# Minibinder design against a Metabacillus DUF5063 domain-containing protein

Target sequence: MKAGYLEKMYVKEAEAFLNKASEYCHLIENFSVFSESDKVINLLKTISSLYAAALTLPESNLAEEEITALDFALPDINLGDMANYWALFDPYTYEEPVACSLNDDLQDIYRDVKEGILLFQNYRKSEATWHWKFTFESHWGQHALQAMRVLHGAVGAER

Starting binder: MRSREEKLRFLKLYLENLDQKYERNRGSEGLGERIERDGREFRRVAERMLERGEISRADYEKALEIEDELAEKYRERYERDRR

Folding the sequences together gives this model.
């Protein structure tokens, strides 16, 4: 029967995302090693690649086993004054801008993405794929867009 | 039906992640603003699910109730810690 080895059904797209997720998480985990100018460019490159990979994630069935939030260390990120900005969450509704943090955006992306990496590495590939796609659509995808908008401006300001 | 179950599991996970995030940042400057920002974002996610028919009105109201209790839990602790 074609469904006997379900974990094999998520090979190319899920592995492509895993590679980009690992690159992002590595950058965040080693953030202090990079120069300030390299941080902005590397963040922008890595987040955009991660976003693009998320768009190609396959649909996946939620596993029978409940997914609960994992507790793991979040890297310390401090981008100083550049981190604080204002944003609108809904471009189609007039509302007051909301105070946001690039440091917070990067940690939110890291948490959602890393949680899926841990599931994937623990042979729960279907659950990892579900987690990445659902959290992309409802949480970290928006944070990624906001982060890229701010990072783009930071590159332009240096010129 | 299956889509509804998946959406509810996502909302549950979202709230658990907020709880852990707030616990890790107890006593930090700006936690109050973070609670307000993240709560607003959560409410918009749930509202969109309701508008799309992905969850029921009862599901939506329960999710907002839990988020409100979570936000109040950490807002009260934050105010006491600043004294």
């Amino acid at each position: 029967m074609k469904a006997g080895y379900l974990e094999k059904m998520y090979v190319k797209e899920a592995e492509a995302f895993l590679n980009k997720a690992s690159e992002y998480c590595h950058l965040i985990e080693n953030f202090s090693v990079f120069s300030e100018s390299d941080k902005v460019i590397n963040l922008l490159k890595t987040i955009s690649s991660l976003y693009a990979a998320a768009l190609t994630l396959p649909e996946s069935n939620l596993a029978e086993e409940e997914i609960t939030a994992l507790d793991f260390a979040l890297p310390d990120i401090n981008l100083g004054d550049m981190a604080n900005y204002w944003a609108l969450f809904d471009p189609y509704t007039y509302e007051e801008p909301v105070a946001c943090s690039l440091n917070d955006d990067l940690q939110d992306i890291y948490r959602d993405v890393k949680e899926g990496i841990l599931l994937f590495q623990n042979y729960r590939k279907s659950e990892a794929t579900w987690h990445w796609k659902f959290t992309f659509e409802s949480h970290w995808g928006q944070h990624a867009l906001q982060a890229m908008r701010v990072l783009h401006g930071a590159v332009g300001a240096e010129r | 039906m299956r889509s509804r179950e998946e959406k509810l599991r996502f909302l549950k996970l979202y709230l658990e992640n907020l709880d852990q995030k707030y616990e890790r940042n107890r006593g930090s400057e700006g936690l109050g603003e973070r609670i307000e920002r993240d709560g607003r974002e959560f409410r918009r996610v749930a509202e969109r699910m309701l508008e799309r028919g992905e969850i029921s009105r009862a599901d939506y109201e329960k999710a907002l109730e839990i988020e409100d209790e979570l936000a109040e839990k950490y807002r009260e602790r934050y105010e006491r810690d600043r004294r």

All structures and binding effects below were computed, not measured.

## 1. Y14F, E33R

The Y14F/E33R mutant outperformed the starting binder in silico and became the current lead. On helix 1, F14 lay against target H139 as the tyrosine had; on helix 2, position 33 still only grazed target A99. The binder shifted, with R34 replacing R37 as the salt-bridge partner of target D104. These contacts did not clearly explain the gain.

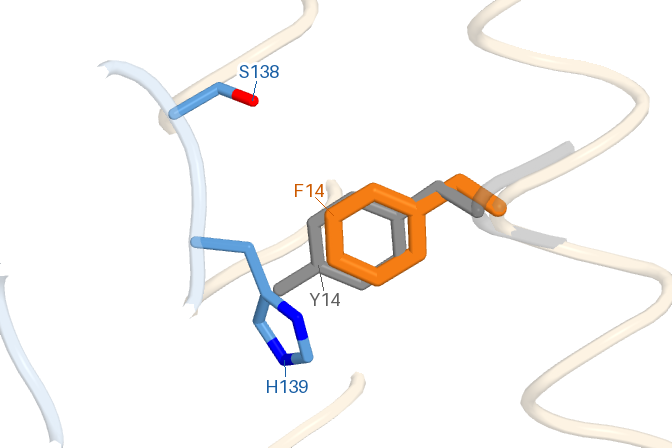
Y14F beside target S138 and H139, with the old side chain gray, the new one orange and target residues blue. Each close-up shows one of several predicted models, with close polar atoms joined by dashes; the text goes by what most predictions agree on, which may be fewer bonds.

## 2. Q20W, R33M, R37M

Together, Q20W, R33M and R37M were expected to reduce affinity sharply. No reliable binding arrangement emerged. The changes removed side chains that had hydrogen-bonded to target R111 (Q20, helix 1), brushed A99 (R33) and paired with D105 (R37, helix 2), so lost polar interactions may have contributed.

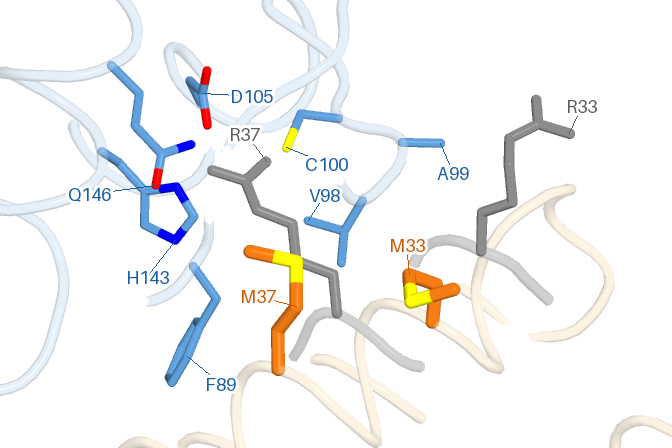
R37M and R33M near target A99, C100 and D105.

## 3. E6D, R37S

With E6D and R37S, the mutant greatly underperformed the current lead in silico. Its placement was also uncertain. E6 on helix 1 had hardly reached target L62, whereas R37 had met C100 and D105, making the arginine the likelier loss.

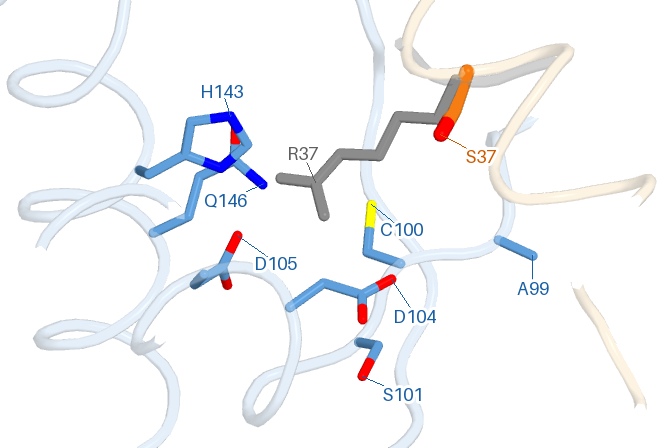
R37S near target C100 and D105, with the mutant laid onto the earlier pose.

## 4. N17Y, R44Y

N17Y with R44Y was expected to give a much stronger binder, and this mutant became the current lead. On helix 1, N17 had contacted target R111 and E115. After a shift in pose, Y17 nestled among target I67, D112, T135 and H139, hydrogen-bonding to D112 and H139. On helix 2, Y44 extended the arginine's contact with target F89 to D90 and P91. Tyrosine's broad ring and polar tip plausibly suited these mixed surfaces.

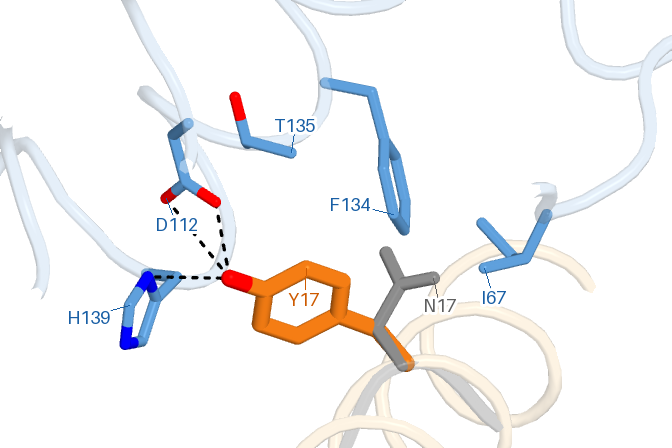
N17Y among target I67, D112, T135 and H139, with the old binder laid onto the new pose.

## 5. Q20M, R34L

The Q20M/R34L mutant was expected to be a far weaker binder than the current lead. M20 rested on target I67 and A69 but lacked glutamine's hydrogen bond to the I67 backbone. On helix 2, L34 still touched target D104 but gave up salt bridges to D104 and D108 and a hydrogen bond to Q107. Leucine probably suited this acidic patch poorly.

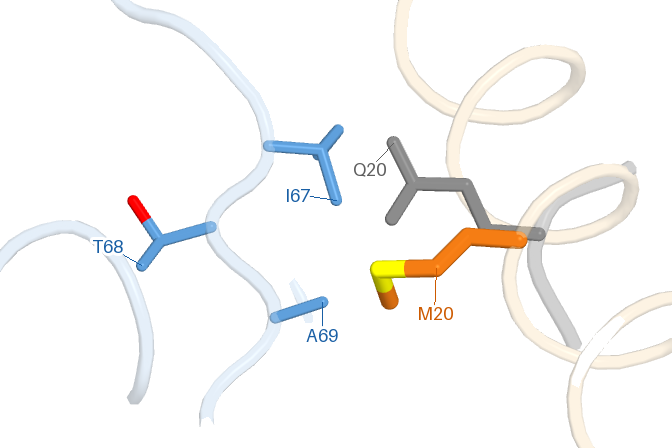
Q20M beside target I67, T68 and A69.

## 6. R24M, E41R, E47Q

Combining R24M, E41R and E47Q was expected to reduce affinity. M24 on helix 1 and Q47 on helix 2 removed like charges near target R111 and D90, respectively, while R41 added a hydrogen bond to the target's E137 backbone. These looked helpful, but binder K21 and R37 lost hydrogen bonds to target H139 and Q142, possibly offsetting them.

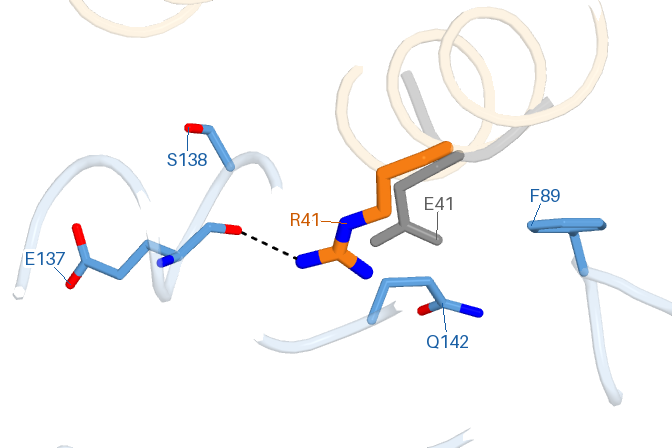
E41R near target E137 and Q142.

## 7. F10L, R37K

F10L plus R37K underperformed in silico by a wide margin. F10 on helix 1 had spanned target L62, F134, E137 and S138; leucine kept only F134. K37 retained the positive charge but lost the salt bridge to target D105 and hydrogen bonds to Q142 and H143. Arginine's reach and branched tip seemed to matter beyond charge.

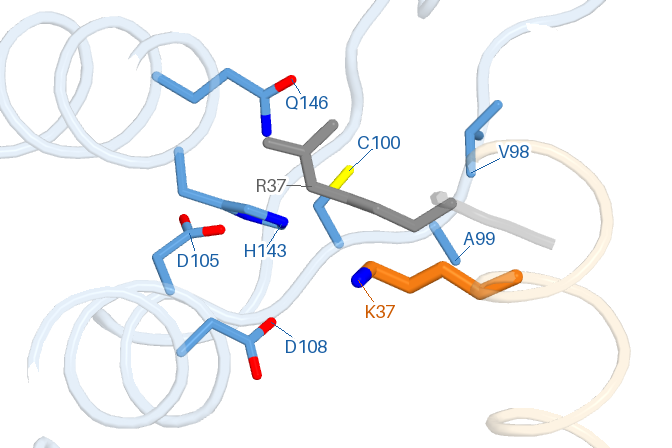
R37K near target D105 and H143.

## 8. E16L, N25F, V45R

The mutant carrying E16L, N25F and V45R was expected to enhance affinity and took over as the current lead. Positions 25 (helix 1) and 45 (helix 2) had lacked lasting contacts. F25 now lay against target L74, Q107 and R111, and R45 hydrogen-bonded to the target's E137 backbone. L16, like the glutamate, only skimmed target I67. Extending the interface probably helped, though no change was tested alone.

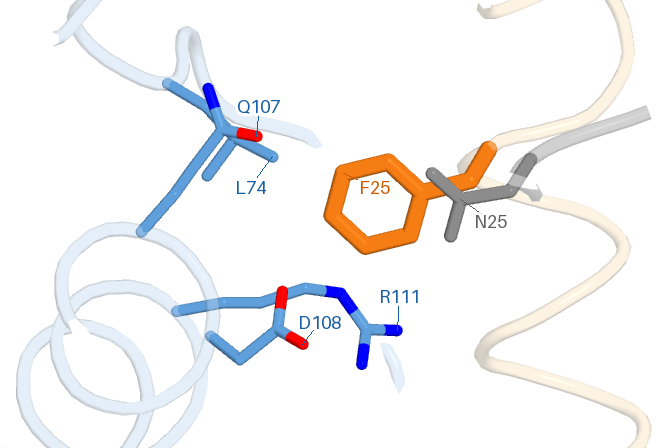
N25F against target L74, Q107 and R111.

## 9. F10T, R24V

A weaker binder was expected from F10T with R24V. T10 reached only target F134. V24 lost arginine's hydrogen bond to the target's F72 backbone and its contact with L74, and scarcely met R111. Both side chains appeared too short for their sites.

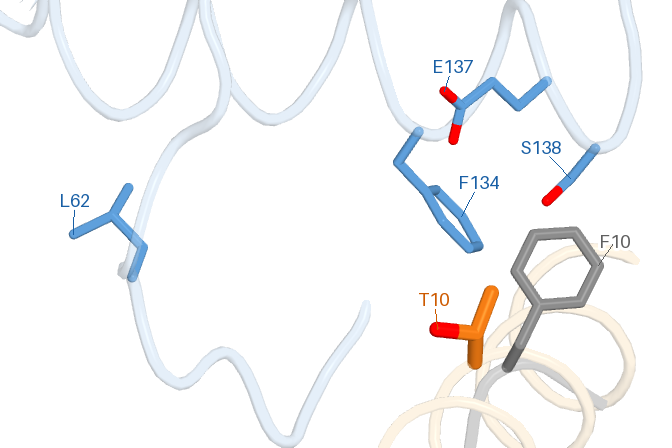
F10T near target L62, F134, E137 and S138.

## 10. L13R, F25I, R40H

The L13R/F25I/R40H mutant underperformed the current lead in silico. L13 on helix 1 had sat among target L62, E65, I67, W130 and F134, a largely hydrophobic cluster; arginine kept the aromatic contacts and paired with E64. I25 lost most of phenylalanine's packing, and H40 on helix 2 lost the salt bridge to target E95. The new charge pair apparently did not compensate.

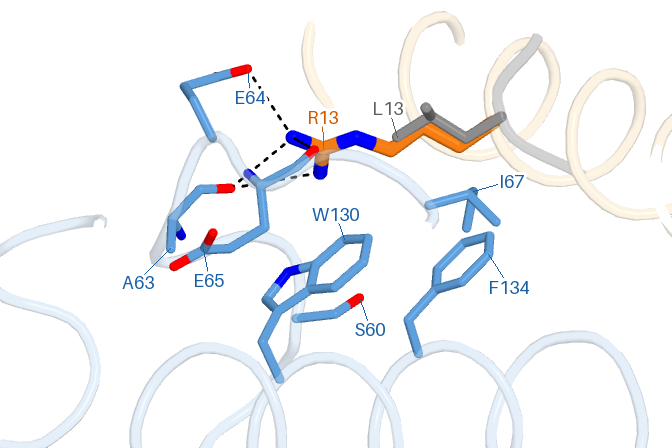
L13R near target E64, W130 and F134.

## 11. L13Y, E36R, E47K

L13Y, E36R and E47K together were expected to leave affinity about unchanged, and the current lead was kept. Y13 retained contact with target L62, W130 and F134 and hydrogen-bonded to the L62 and E65 backbones. On helix 2, K47 turned a like-charge approach to target D90 into a salt bridge, while R36 loosened contact with V98. Gains and losses may have balanced.

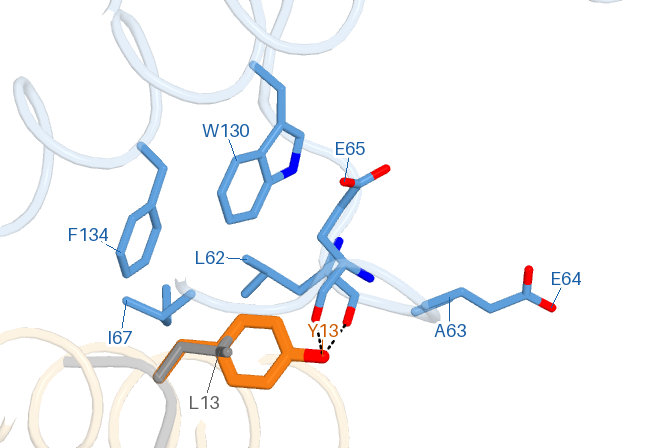
L13Y among target L62, E65, W130 and F134.

## 12. R2Q, R24E

Introducing R2Q and R24E was expected to reduce affinity. In the binder's N-terminal loop, R2 had formed salt bridges with target E59 and E137; glutamine made no persistent contact. E24 paired with target R111 but lost the F72 backbone bond and L74 contact. Matching that charge was seemingly not enough.

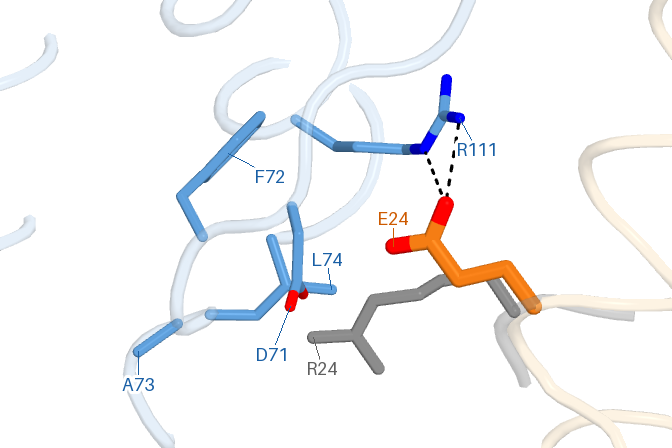
R24E near target F72, L74 and R111.

## 13. M1F, R24I, R45Y

With M1F, R24I and R45Y, the mutant was expected to be a much weaker binder. Terminal position 1 lost only a faint contact with target E59, and Y45 kept the bond to the E137 backbone. I24 no longer reached target F72 or L74, and binder F25 lost contact with R111. This again suggested a role for R24, without explaining the size of the drop.

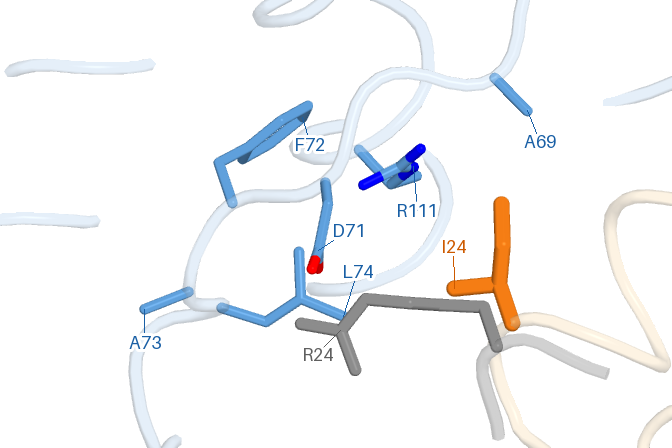
R24I near target F72, L74 and R111.

## 14. Y17F, R34L, E41Q

In silico, Y17F/R34L/E41Q heavily underperformed the current lead. F17 preserved the ring contacts but, lacking a hydroxyl, could not hydrogen-bond to target D112 and H139. L34 again gave up salt bridges to target D104 and D108, while Q41 kept glutamate's contacts. Because R34L had also featured in mutant 5, the hydroxyl's share remained uncertain.

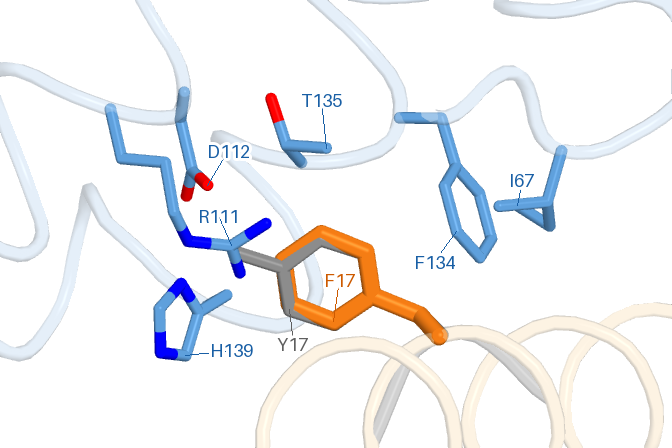
Y17F among target I67, D112, T135 and H139.

## 15. K21N, R40E

K21N paired with R40E was expected to yield a weaker binder. On helix 1, N21 traded lysine's salt bridge to target D108 and hydrogen bond to H139 for a bond to R111. E40 stayed against target F89 and V98 but placed a negative charge beside E95, arginine's former partner. Both acidic sites seemed to prefer positive partners.

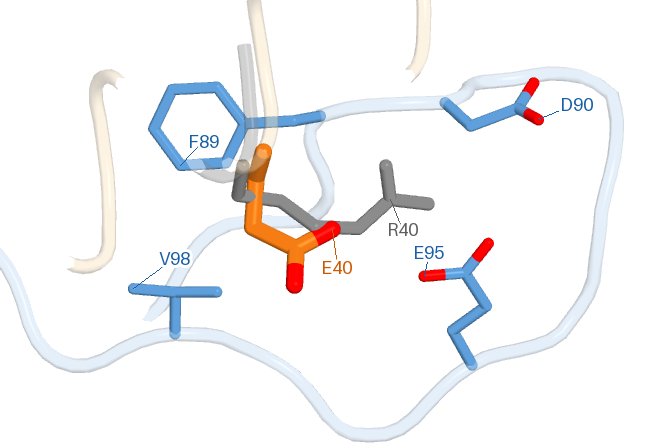
R40E near target F89, E95 and V98.

## 16. L13E, Y17E

A large reduction in affinity was expected from L13E and Y17E. The binder adopted a different pose, and neither glutamate held any target contact. Negative charges were probably unwelcome both in the hydrophobic cluster around target W130 and F134 and beside D112.

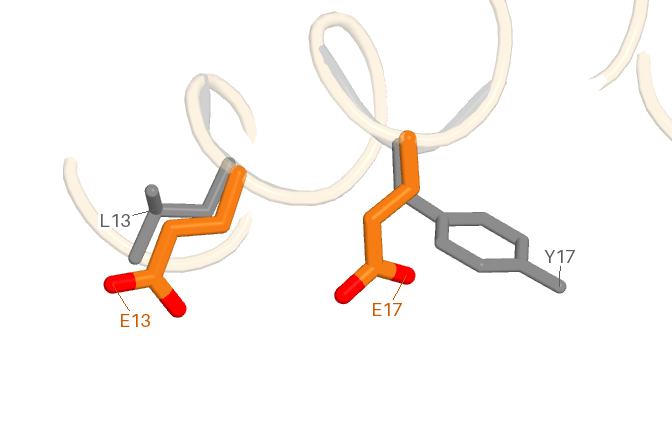
Y17E and L13E, with the old binder laid onto the new pose and no target residue close enough to draw.

## 17. Y17R, G27F, Y44R

The Y17R/G27F/Y44R mutant underperformed markedly in silico. R17 formed salt bridges with target D112 and E115 but lost the ring's packing and approached positively charged R111. R44 touched only target D90, losing F89 and P91. Loop position 27 stayed off the interface. Charge pairing apparently could not replace the tyrosines.

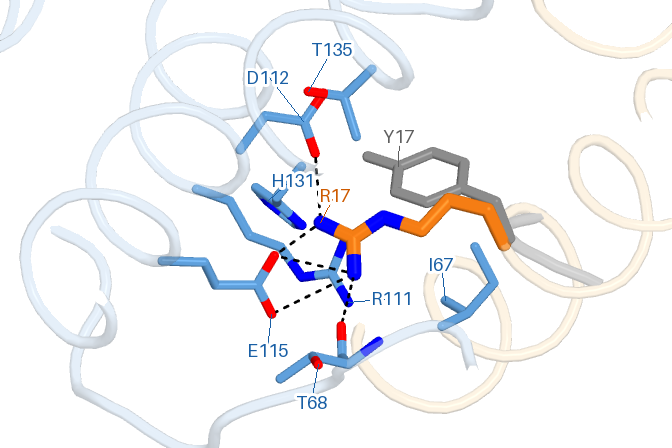
Y17R near target R111, D112 and E115.

## 18. F10Y, F14L, Y17P

F10Y, F14L and Y17P were expected to make a far weaker binder. In a shifted pose, Y10 touched only target W130 and F134, L14 lost contact with S138, and P17 exchanged all of tyrosine's interactions for contact with R111. Proline may also have distorted helix 1.

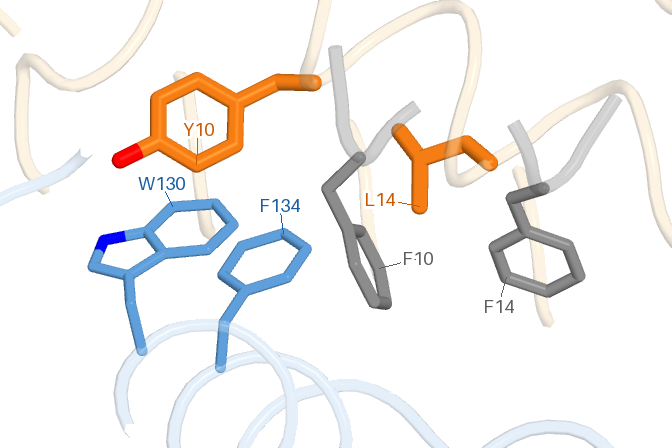
F10Y and F14L with target W130 and F134, the old binder laid onto the new pose.

## Final design and target preferences

Mutant 8 was the best overall, carrying Y14F, E16L, N17Y, N25F, E33R, R44Y and V45R. Its interface was confidently modelled, and it was expected to be a much stronger binder than the starting design.

Final sequence: MRSREEKLRFLKLFLLYLDQKYERFRGSEGLGRRIERDGREFRYRAERMLERGEISRADYEKALEIEDELAEKYRERYERDRR

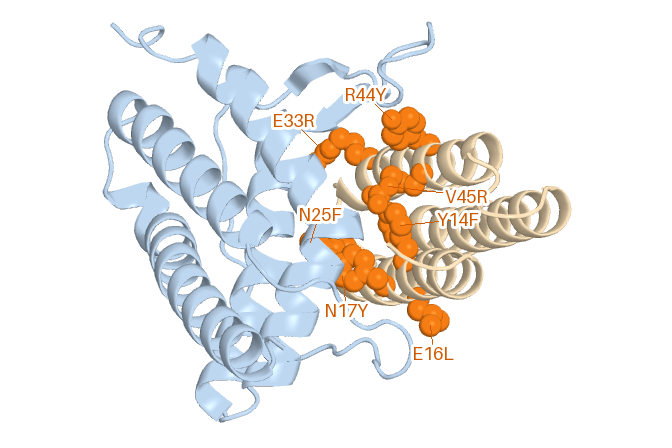
The final complex, with the target pale blue, the binder pale orange and changed side chains as orange spheres.

Changes were always tested in combination, so individual preferences were inferred. On helix 1, the predictions favored phenylalanine at binder position 10 and leucine or tyrosine at 13, against target L62 and F134. They favored tyrosine at 17, combining packing with hydrogen bonds to target D112 and H139, and R24 and F25 near target L74 and R111. On helix 2, Y44 suited target F89 and P91.

The predictions also favored long, positive side chains facing the target's acids: binder R2 at E59 and E137, K21 and R34 at D108, R37 at D105, and R40 at E95. They argued against shrinking positions 10 or 24, charging 13, replacing Y17, removing the charge at 34, or substituting even lysine for R37. New salt bridges did not pay off in mutants that also gave up packing.